Designing a nanobody against a UPF0122 protein

A leucine on the target's first helix lay at the heart of this site, enclosed by side chains from the starting nanobody. The target was UPF0122 protein IAB00_00875 from Bacillota, possibly a single domain of it. All structures and binding outcomes here were computed, and none was checked by experiment.

Target sequence: MHKPEKLKELGKKLLLFDVYGGLLTEKQQQALALTYNDDYSLGEIAALLHISRQAVFDSIRRSEELLQSYEVKLGLIARNRREQQLIERLKLAEQNADWLEVAAVRQALSQELYD

Starting nanobody: QVQLVESGGRLVQTGGSLRLSCAASGDIFSINIMGWFRQAPGKEREFVAAIDIGDGSTYYADSVAGRFTISRDNAKNTVALQMNSLKPEDTAIYYCAADVQRDRGDSAIYWGQGTQVTVSS

Numbering runs sequentially along each chain, without an antibody scheme. The leucine was target Leu7, met by binder Ile33, Phe37, Phe47 and Ala50. The binder's CDR3 loop reached from target Lys6 to a second patch around target Ser41 and Arg53. Every mutation was made in the binder, on the best design so far, called the parent sequence.

The first variant was N32E, in CDR1, where the asparagine had rested against target His2. Predicted binding was far weaker than for the parent sequence. No reliable pose emerged, so a longer, charged side chain seemed poorly tolerated here, though the contacts did not show why.

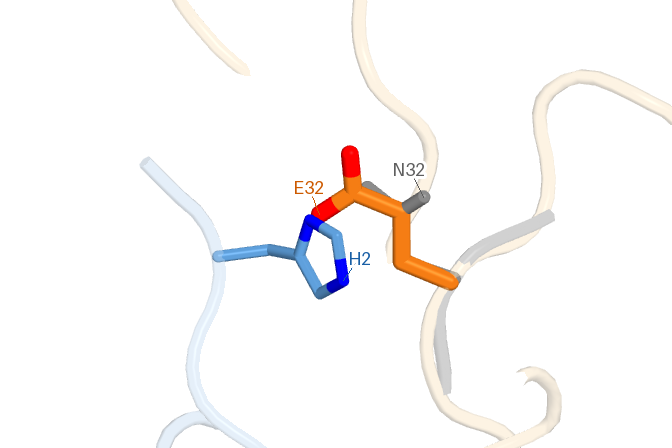
N32E beside target His2 on the parent pose, with the old side chain gray, the new one orange and target residues blue. The close-ups each come from a single predicted structure, whose polar contacts are dashed; the text goes by what most predictions agree on, which may be fewer bonds.

N32S+R102T+A108Q changed that asparagine along with CDR3 residues Arg102, which had bonded to target Asp39 and Glu44, and Ala108, which had touched target Ser41. Modelled binding trailed that of the parent sequence. The variant could not be placed with confidence, and no single mutation could be blamed.

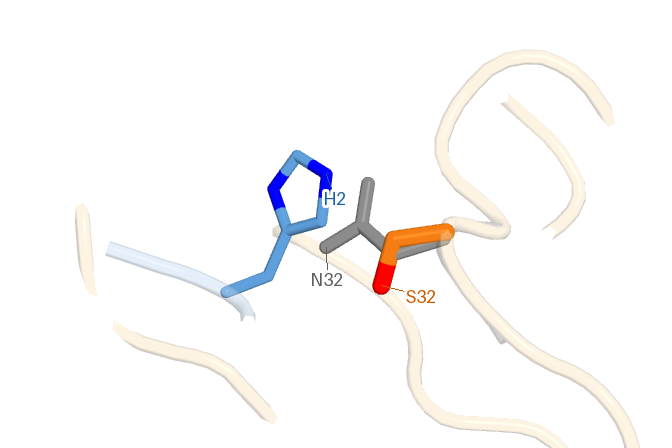
N32S near target His2, laid onto the parent pose.

M34A shortened a CDR1 methionine that had only grazed target Leu7. Predicted affinity stayed about the same, and the parent sequence was retained. The alanine grazed Leu7 too, suggesting that the methionine's length added little.

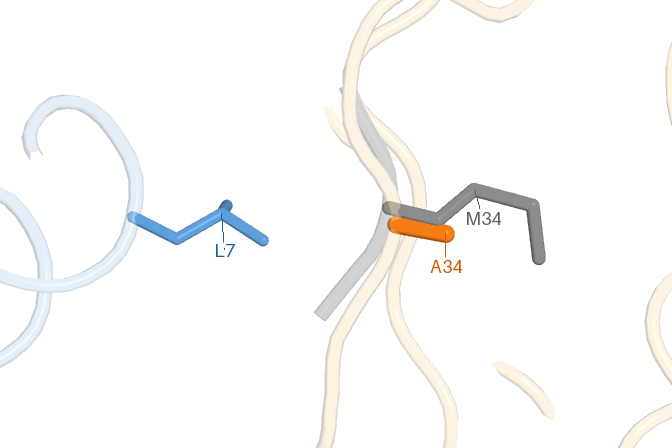
M34A beside target Leu7.

D99T+D106W+Y110F altered CDR3. Asp99 had formed a salt bridge with target Lys6, and Tyr110 had leaned on target Asp39. Asp106 had hydrogen-bonded to target Ser41 and the backbone of Leu42 and Gly43, while pairing with Arg53. The predicted grip was greatly loosened. No dependable pose remained, perhaps because tryptophan could not reproduce the aspartate's polar network.

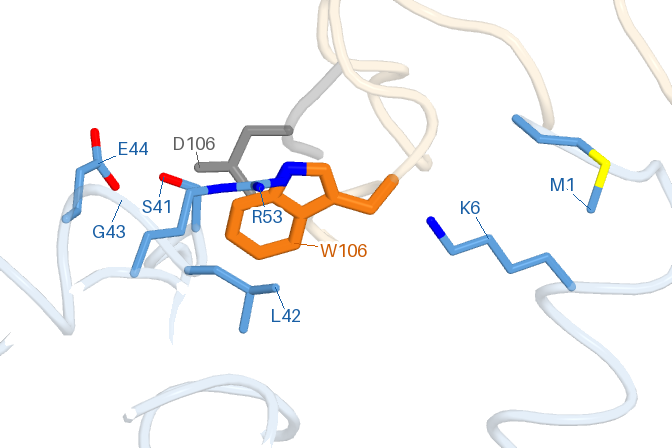
D106W on the parent pose, with target residues including Ser41, Leu42, Gly43 and Arg53.

D106T+A108P+I109V replaced the same aspartate, the alanine against target Ser41 and an isoleucine against target Leu10. With these in place, the binder was predicted to underperform the parent sequence. Its position was uncertain, and either the lost charge or proline's constraint on the loop could have contributed.

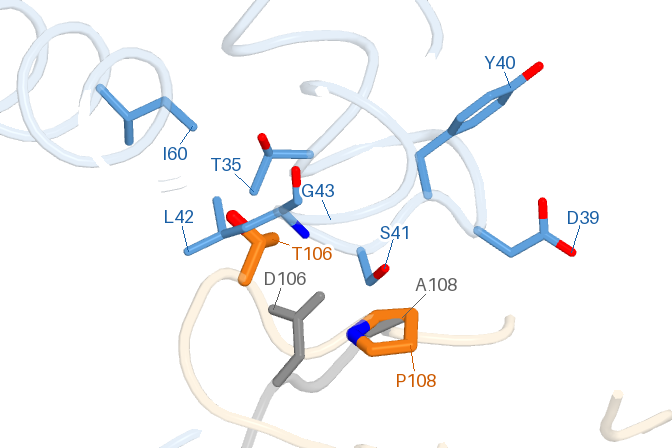
D106T+A108P on the parent pose, near target Asp39 through Gly43.

R102P+D106N+I109L exchanged the binder's partners for target Glu44, Arg53 and Leu10, respectively. Per the model, it probably impaired recognition severely. No trustworthy pose was found. Asparagine keeps aspartate's shape without its charge, but the accompanying mutations prevented a clean test of that difference.

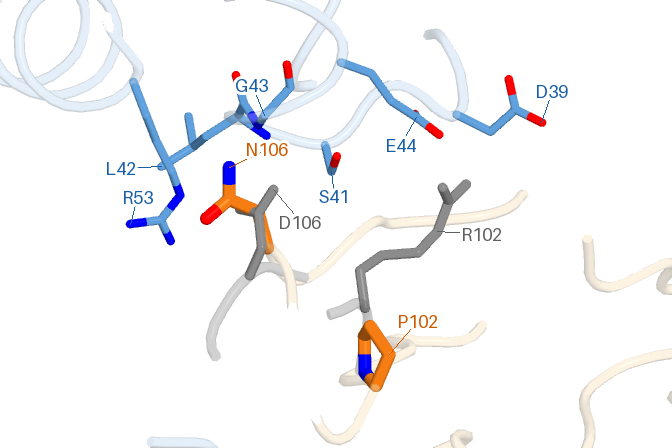
R102P+D106N on the parent pose, near target Asp39, Ser41, Glu44 and Arg53.

I33Q+S107E+I109T came next. In CDR1, Ile33 had lain against target Lys3, Pro4, Lys6 and Leu7, while Ser107 had hydrogen-bonded to target Lys6 and Ile109 had touched target Leu10. Predicted binding was stronger, and this became the parent sequence. Gln33 hydrogen-bonded to the backbone of target Pro4, Lys6 and Leu7, Glu107 took over the Lys6 salt bridge from binder Asp99, and Thr109 still met Leu10. Backbone groups at the start of a helix often lack partners, so an amide plausibly suited this spot, although the credit was shared.

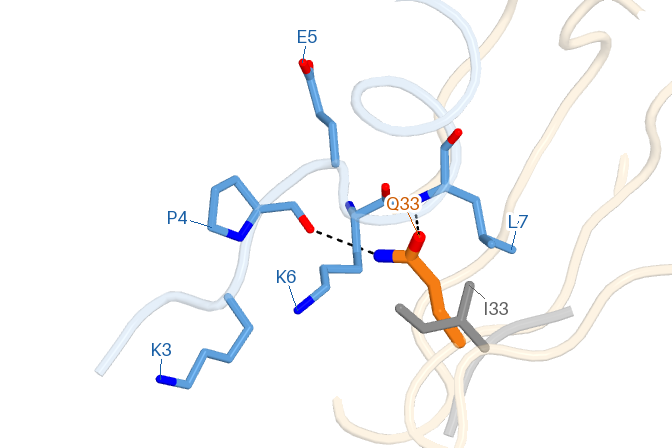
I33Q beside target Lys3 through Leu7.

Q33V+I53W+T109V replaced that backbone-bonding glutamine, a CDR2 isoleucine without lasting target contact, and the threonine on target Leu10. Computed binding fell behind that of the parent sequence. Val33 offered only nonpolar contact, Trp53 found no partner, and Val109 kept Leu10. Losing the glutamine's hydrogen bonds was one possible cause.

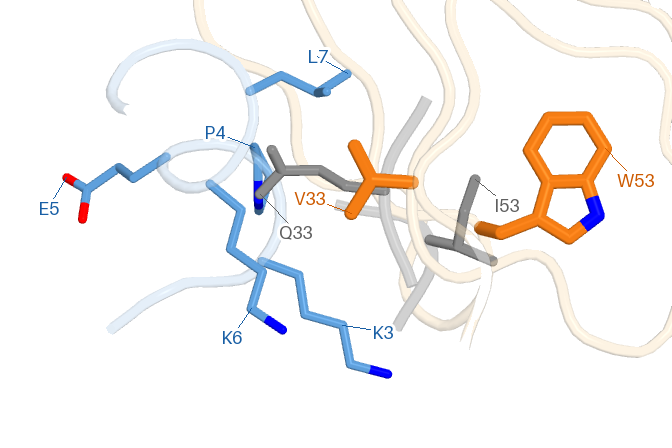
Q33V+I53W, with target Lys3 through Leu7.

A50I+R102K+R104W changed the CDR2 alanine on target Leu7, the arginine now bonded to target Ser41 and Glu44, and another arginine that skimmed target Arg53. Predicted affinity went down. Ile50 reached target Leu7 and Lys8, but neither Lys102 nor Trp104 held a contact. The pose shifted and binder Phe47 left Leu7, possibly crowded by the isoleucine.

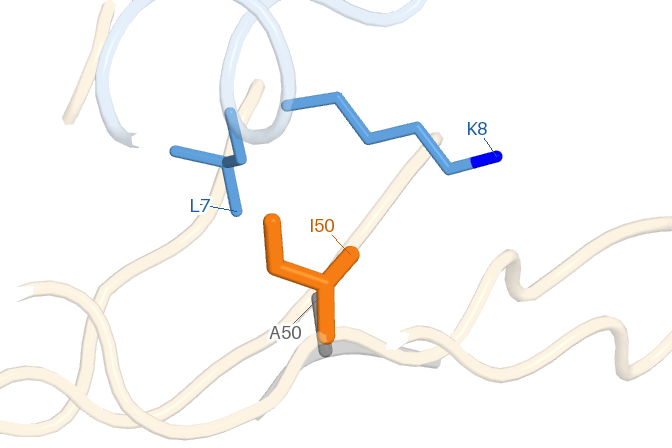
A50I near target Leu7 and Lys8, with the parent binder laid onto the new pose.

A50I+D99G+R102A altered the binder at the same alanine and Arg102, and at Asp99, which now lay against target Lys6 and Leu7. Its modelled hold was much loosened. No clear pose resulted. Glycine may have left a gap beside Leu7, but its effect was not isolated.

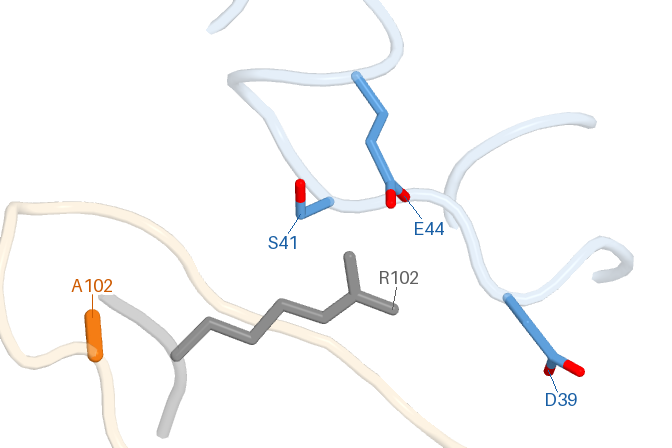
R102A on the parent pose, near target Asp39, Ser41 and Glu44.

M34R+R102A+D106H replaced the methionine grazing target Leu7 and the arginine and aspartate bonded around target Ser41. The binder was predicted to underperform the parent sequence badly. It had no convincing placement, perhaps owing to a charge beside Leu7 or the loss of the aspartate's backbone bonds.

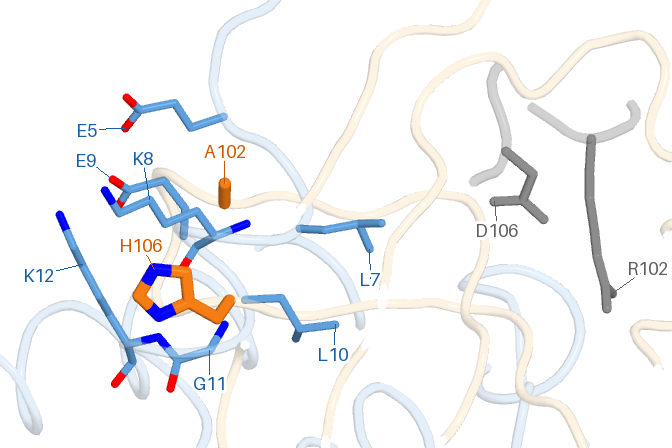
R102A+D106H on the parent pose, with target Glu5 and Leu7 through Lys12 drawn.

D106E+T109D+Y110F changed that aspartate again, the threonine on target Leu10 and the tyrosine now just brushing target Asp39. According to the model, it probably impaired recognition. Asp109 and Phe110 kept those contacts, while Glu106 paired with target Arg53 but lacked the bonds to Ser41, Leu42 and Gly43. This suggested that side-chain length mattered as well as charge.

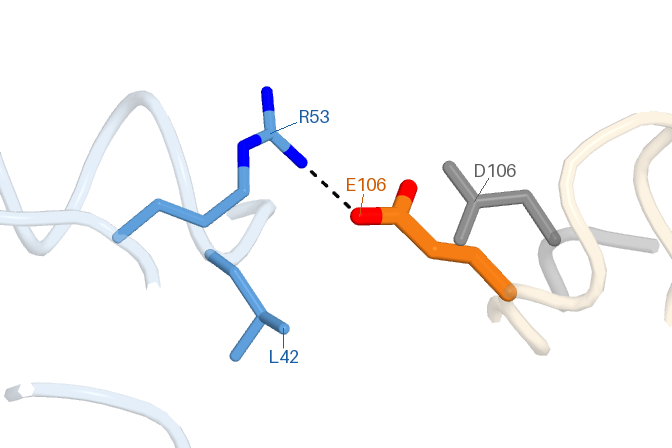
D106E near target Leu42 and Arg53, with the parent binder laid onto the new pose.

I53W was then tried alone, at the CDR2 position with no persistent target contact. Predicted binding was far weaker than for the parent sequence, and no pose was credible. The contacts did not explain this, nor why the earlier combination containing I53W had suffered less.

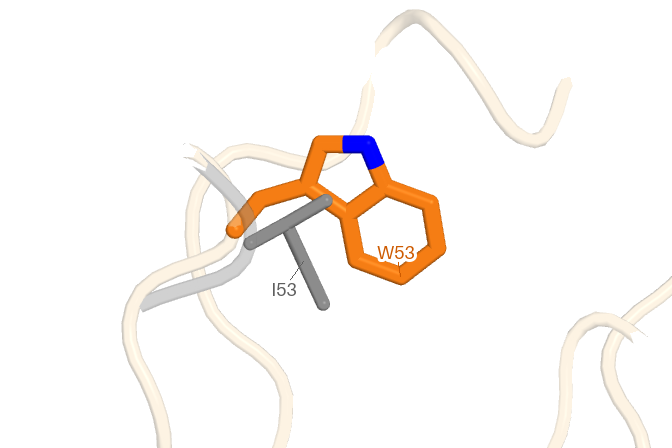
I53W on the parent pose, with no target residue close enough to draw.

G35H+Y59W+D99G changed a CDR1 glycine bordering target Leu7, a CDR2 tyrosine on target Glu5, and the aspartate against target Lys6 and Leu7. Modelled binding trailed far behind that of the parent sequence. The complex was too uncertain to read, though histidine might have lacked room near Leu7.

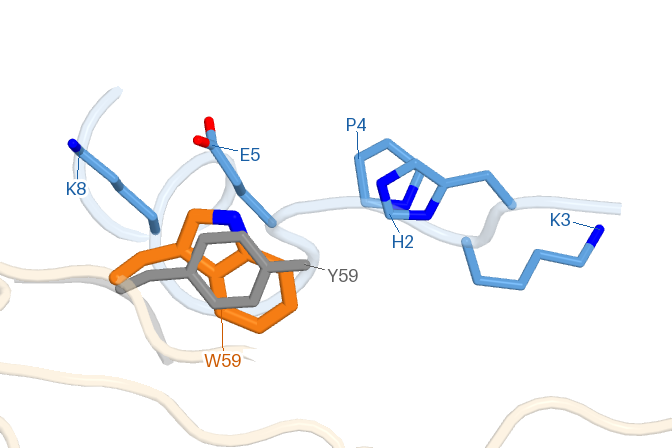
Y59W on the parent pose, near target Pro4, Glu5 and Lys8.

I28T+D99F+G105D combined a CDR1 position away from the target, that same aspartate, and a CDR3 glycine skimming target Arg53. Predicted affinity went up, making this the parent sequence. Phe99 lay against target Lys6 and Leu7, Thr28 stayed clear, and Asp105 lightly touched Arg53 and its neighbors. Binder Arg102 lost its target contacts. An aromatic ring plausibly suited the leucine and the lysine's hydrocarbon stem, though D99F was never tested alone.

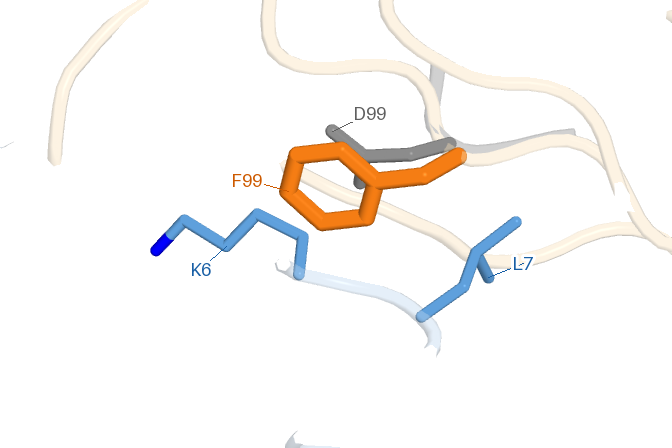
D99F beside target Lys6 and Leu7.

G35P+F99Y+Y110F altered the glycine bordering target Leu7, the new phenylalanine on target Lys6 and Leu7, and the tyrosine on target Asp39. The computed grip slackened greatly. No pose could be trusted, and strain from the proline or a buried hydroxyl on Tyr99 were both possible causes.

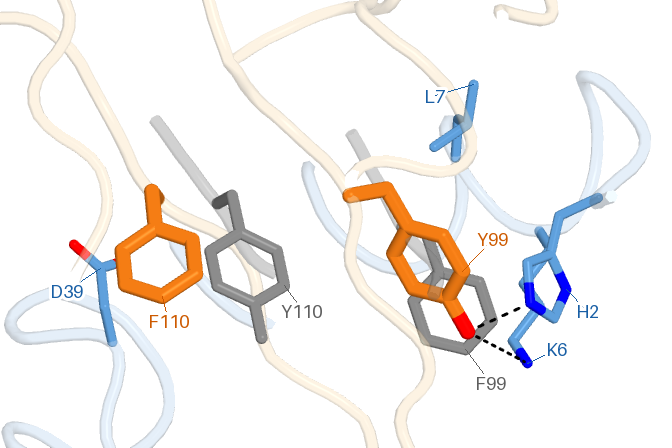
F99Y+Y110F with target His2, Lys6, Leu7 and Asp39.

R102L replaced an arginine that no longer held any steady target contact. With it in place, the binder was predicted to outperform the parent sequence, and the mutation was carried forward. Leu102 only grazed target Ser41, but binder Asp103 gained a salt bridge with target Arg53, and Asp106 regained bonds to the backbone of target Leu42 and Gly43. The benefit seemed indirect, with the loop settling better once an idle positive charge was gone.

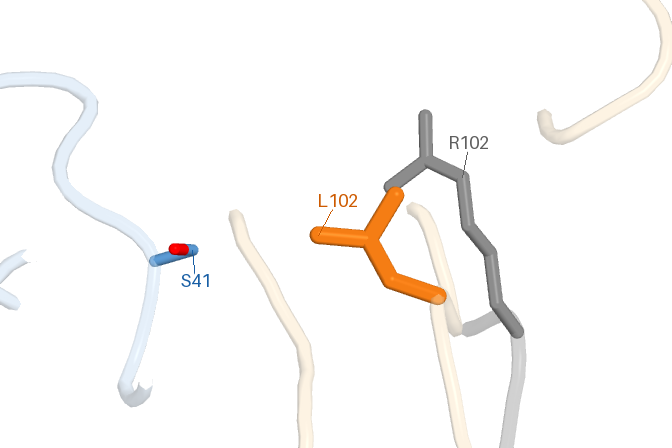
R102L beside target Ser41.

F99L exchanged the ring against target Lys6 and Leu7 for a smaller, branched side chain. Per the model, it probably weakened recognition. Leu99 touched both residues still, but binder Glu107 lost its backbone hydrogen bond and packing with target Leu42. The ring may therefore have helped position the rest of CDR3.

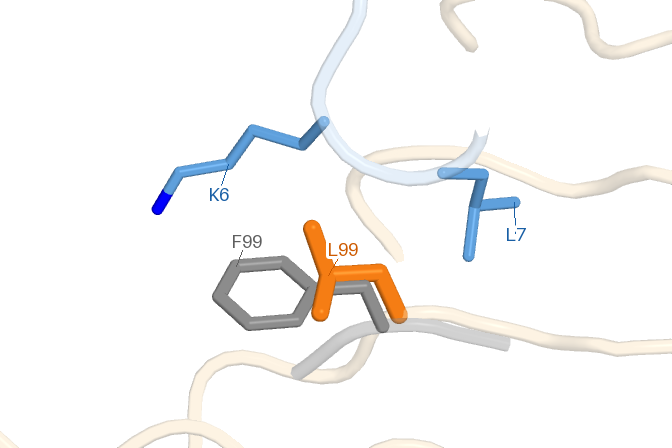
F99L beside target Lys6 and Leu7.

G35N+Y59K+D103W replaced the glycine near target Leu7, the tyrosine on target Glu5 and the aspartate paired with target Arg53. Predicted binding was much weaker than for the parent sequence. No firm pose was obtained. Tryptophan could not keep the salt bridge, and asparagine may have crowded Leu7.

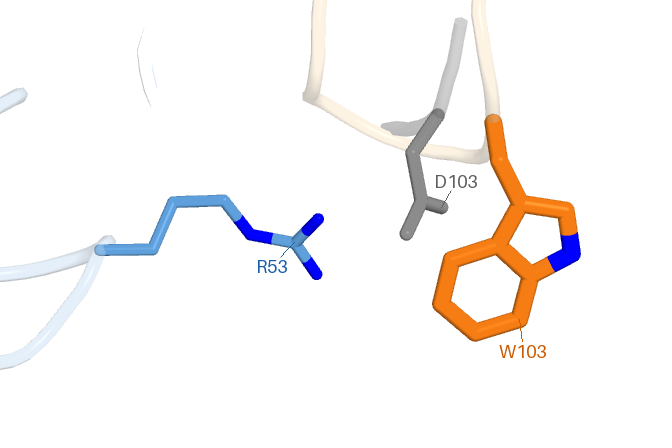
D103W on the parent pose, near target Arg53.

The best design overall was thus the R102L variant, carrying I28T+I33Q+D99F+R102L+G105D+S107E+I109T. It was predicted to bind far better than the starting nanobody, with an interface modelled at moderate confidence.

Final sequence: QVQLVESGGRLVQTGGSLRLSCAASGDTFSINQMGWFRQAPGKEREFVAAIDIGDGSTYYADSVAGRFTISRDNAKNTVALQMNSLKPEDTAIYYCAAFVQLDRDDEATYWGQGTQVTVSS

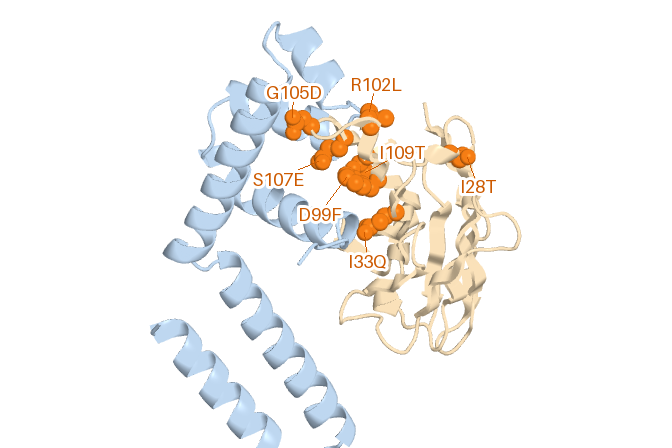
The final complex, with the target pale blue, the binder pale orange and side chains that differ from the start as orange spheres.

The predictions favored nonpolar cover for the target's first helix around Leu7, Leu10 and Leu14, supplied by binder Phe37, Phe47, Ala50 and Trp111, none of which was tested alone. At binder position 99 they preferred phenylalanine to leucine, and the best designs had glutamine at 33 bonding to the target backbone. At the second patch, they favored aspartates at binder positions 103 and 106 facing target Arg53, with the short Asp106 also reaching the backbone of target Leu42 and Gly43. Leucine served better than an unpaired arginine at binder position 102.

The predictions argued against glutamate at binder position 32 and tryptophan at 53, each tested alone. Every variant that replaced binder Gly35 or Asp106, or enlarged Ala50, also fared worse, although those mutations always came with others.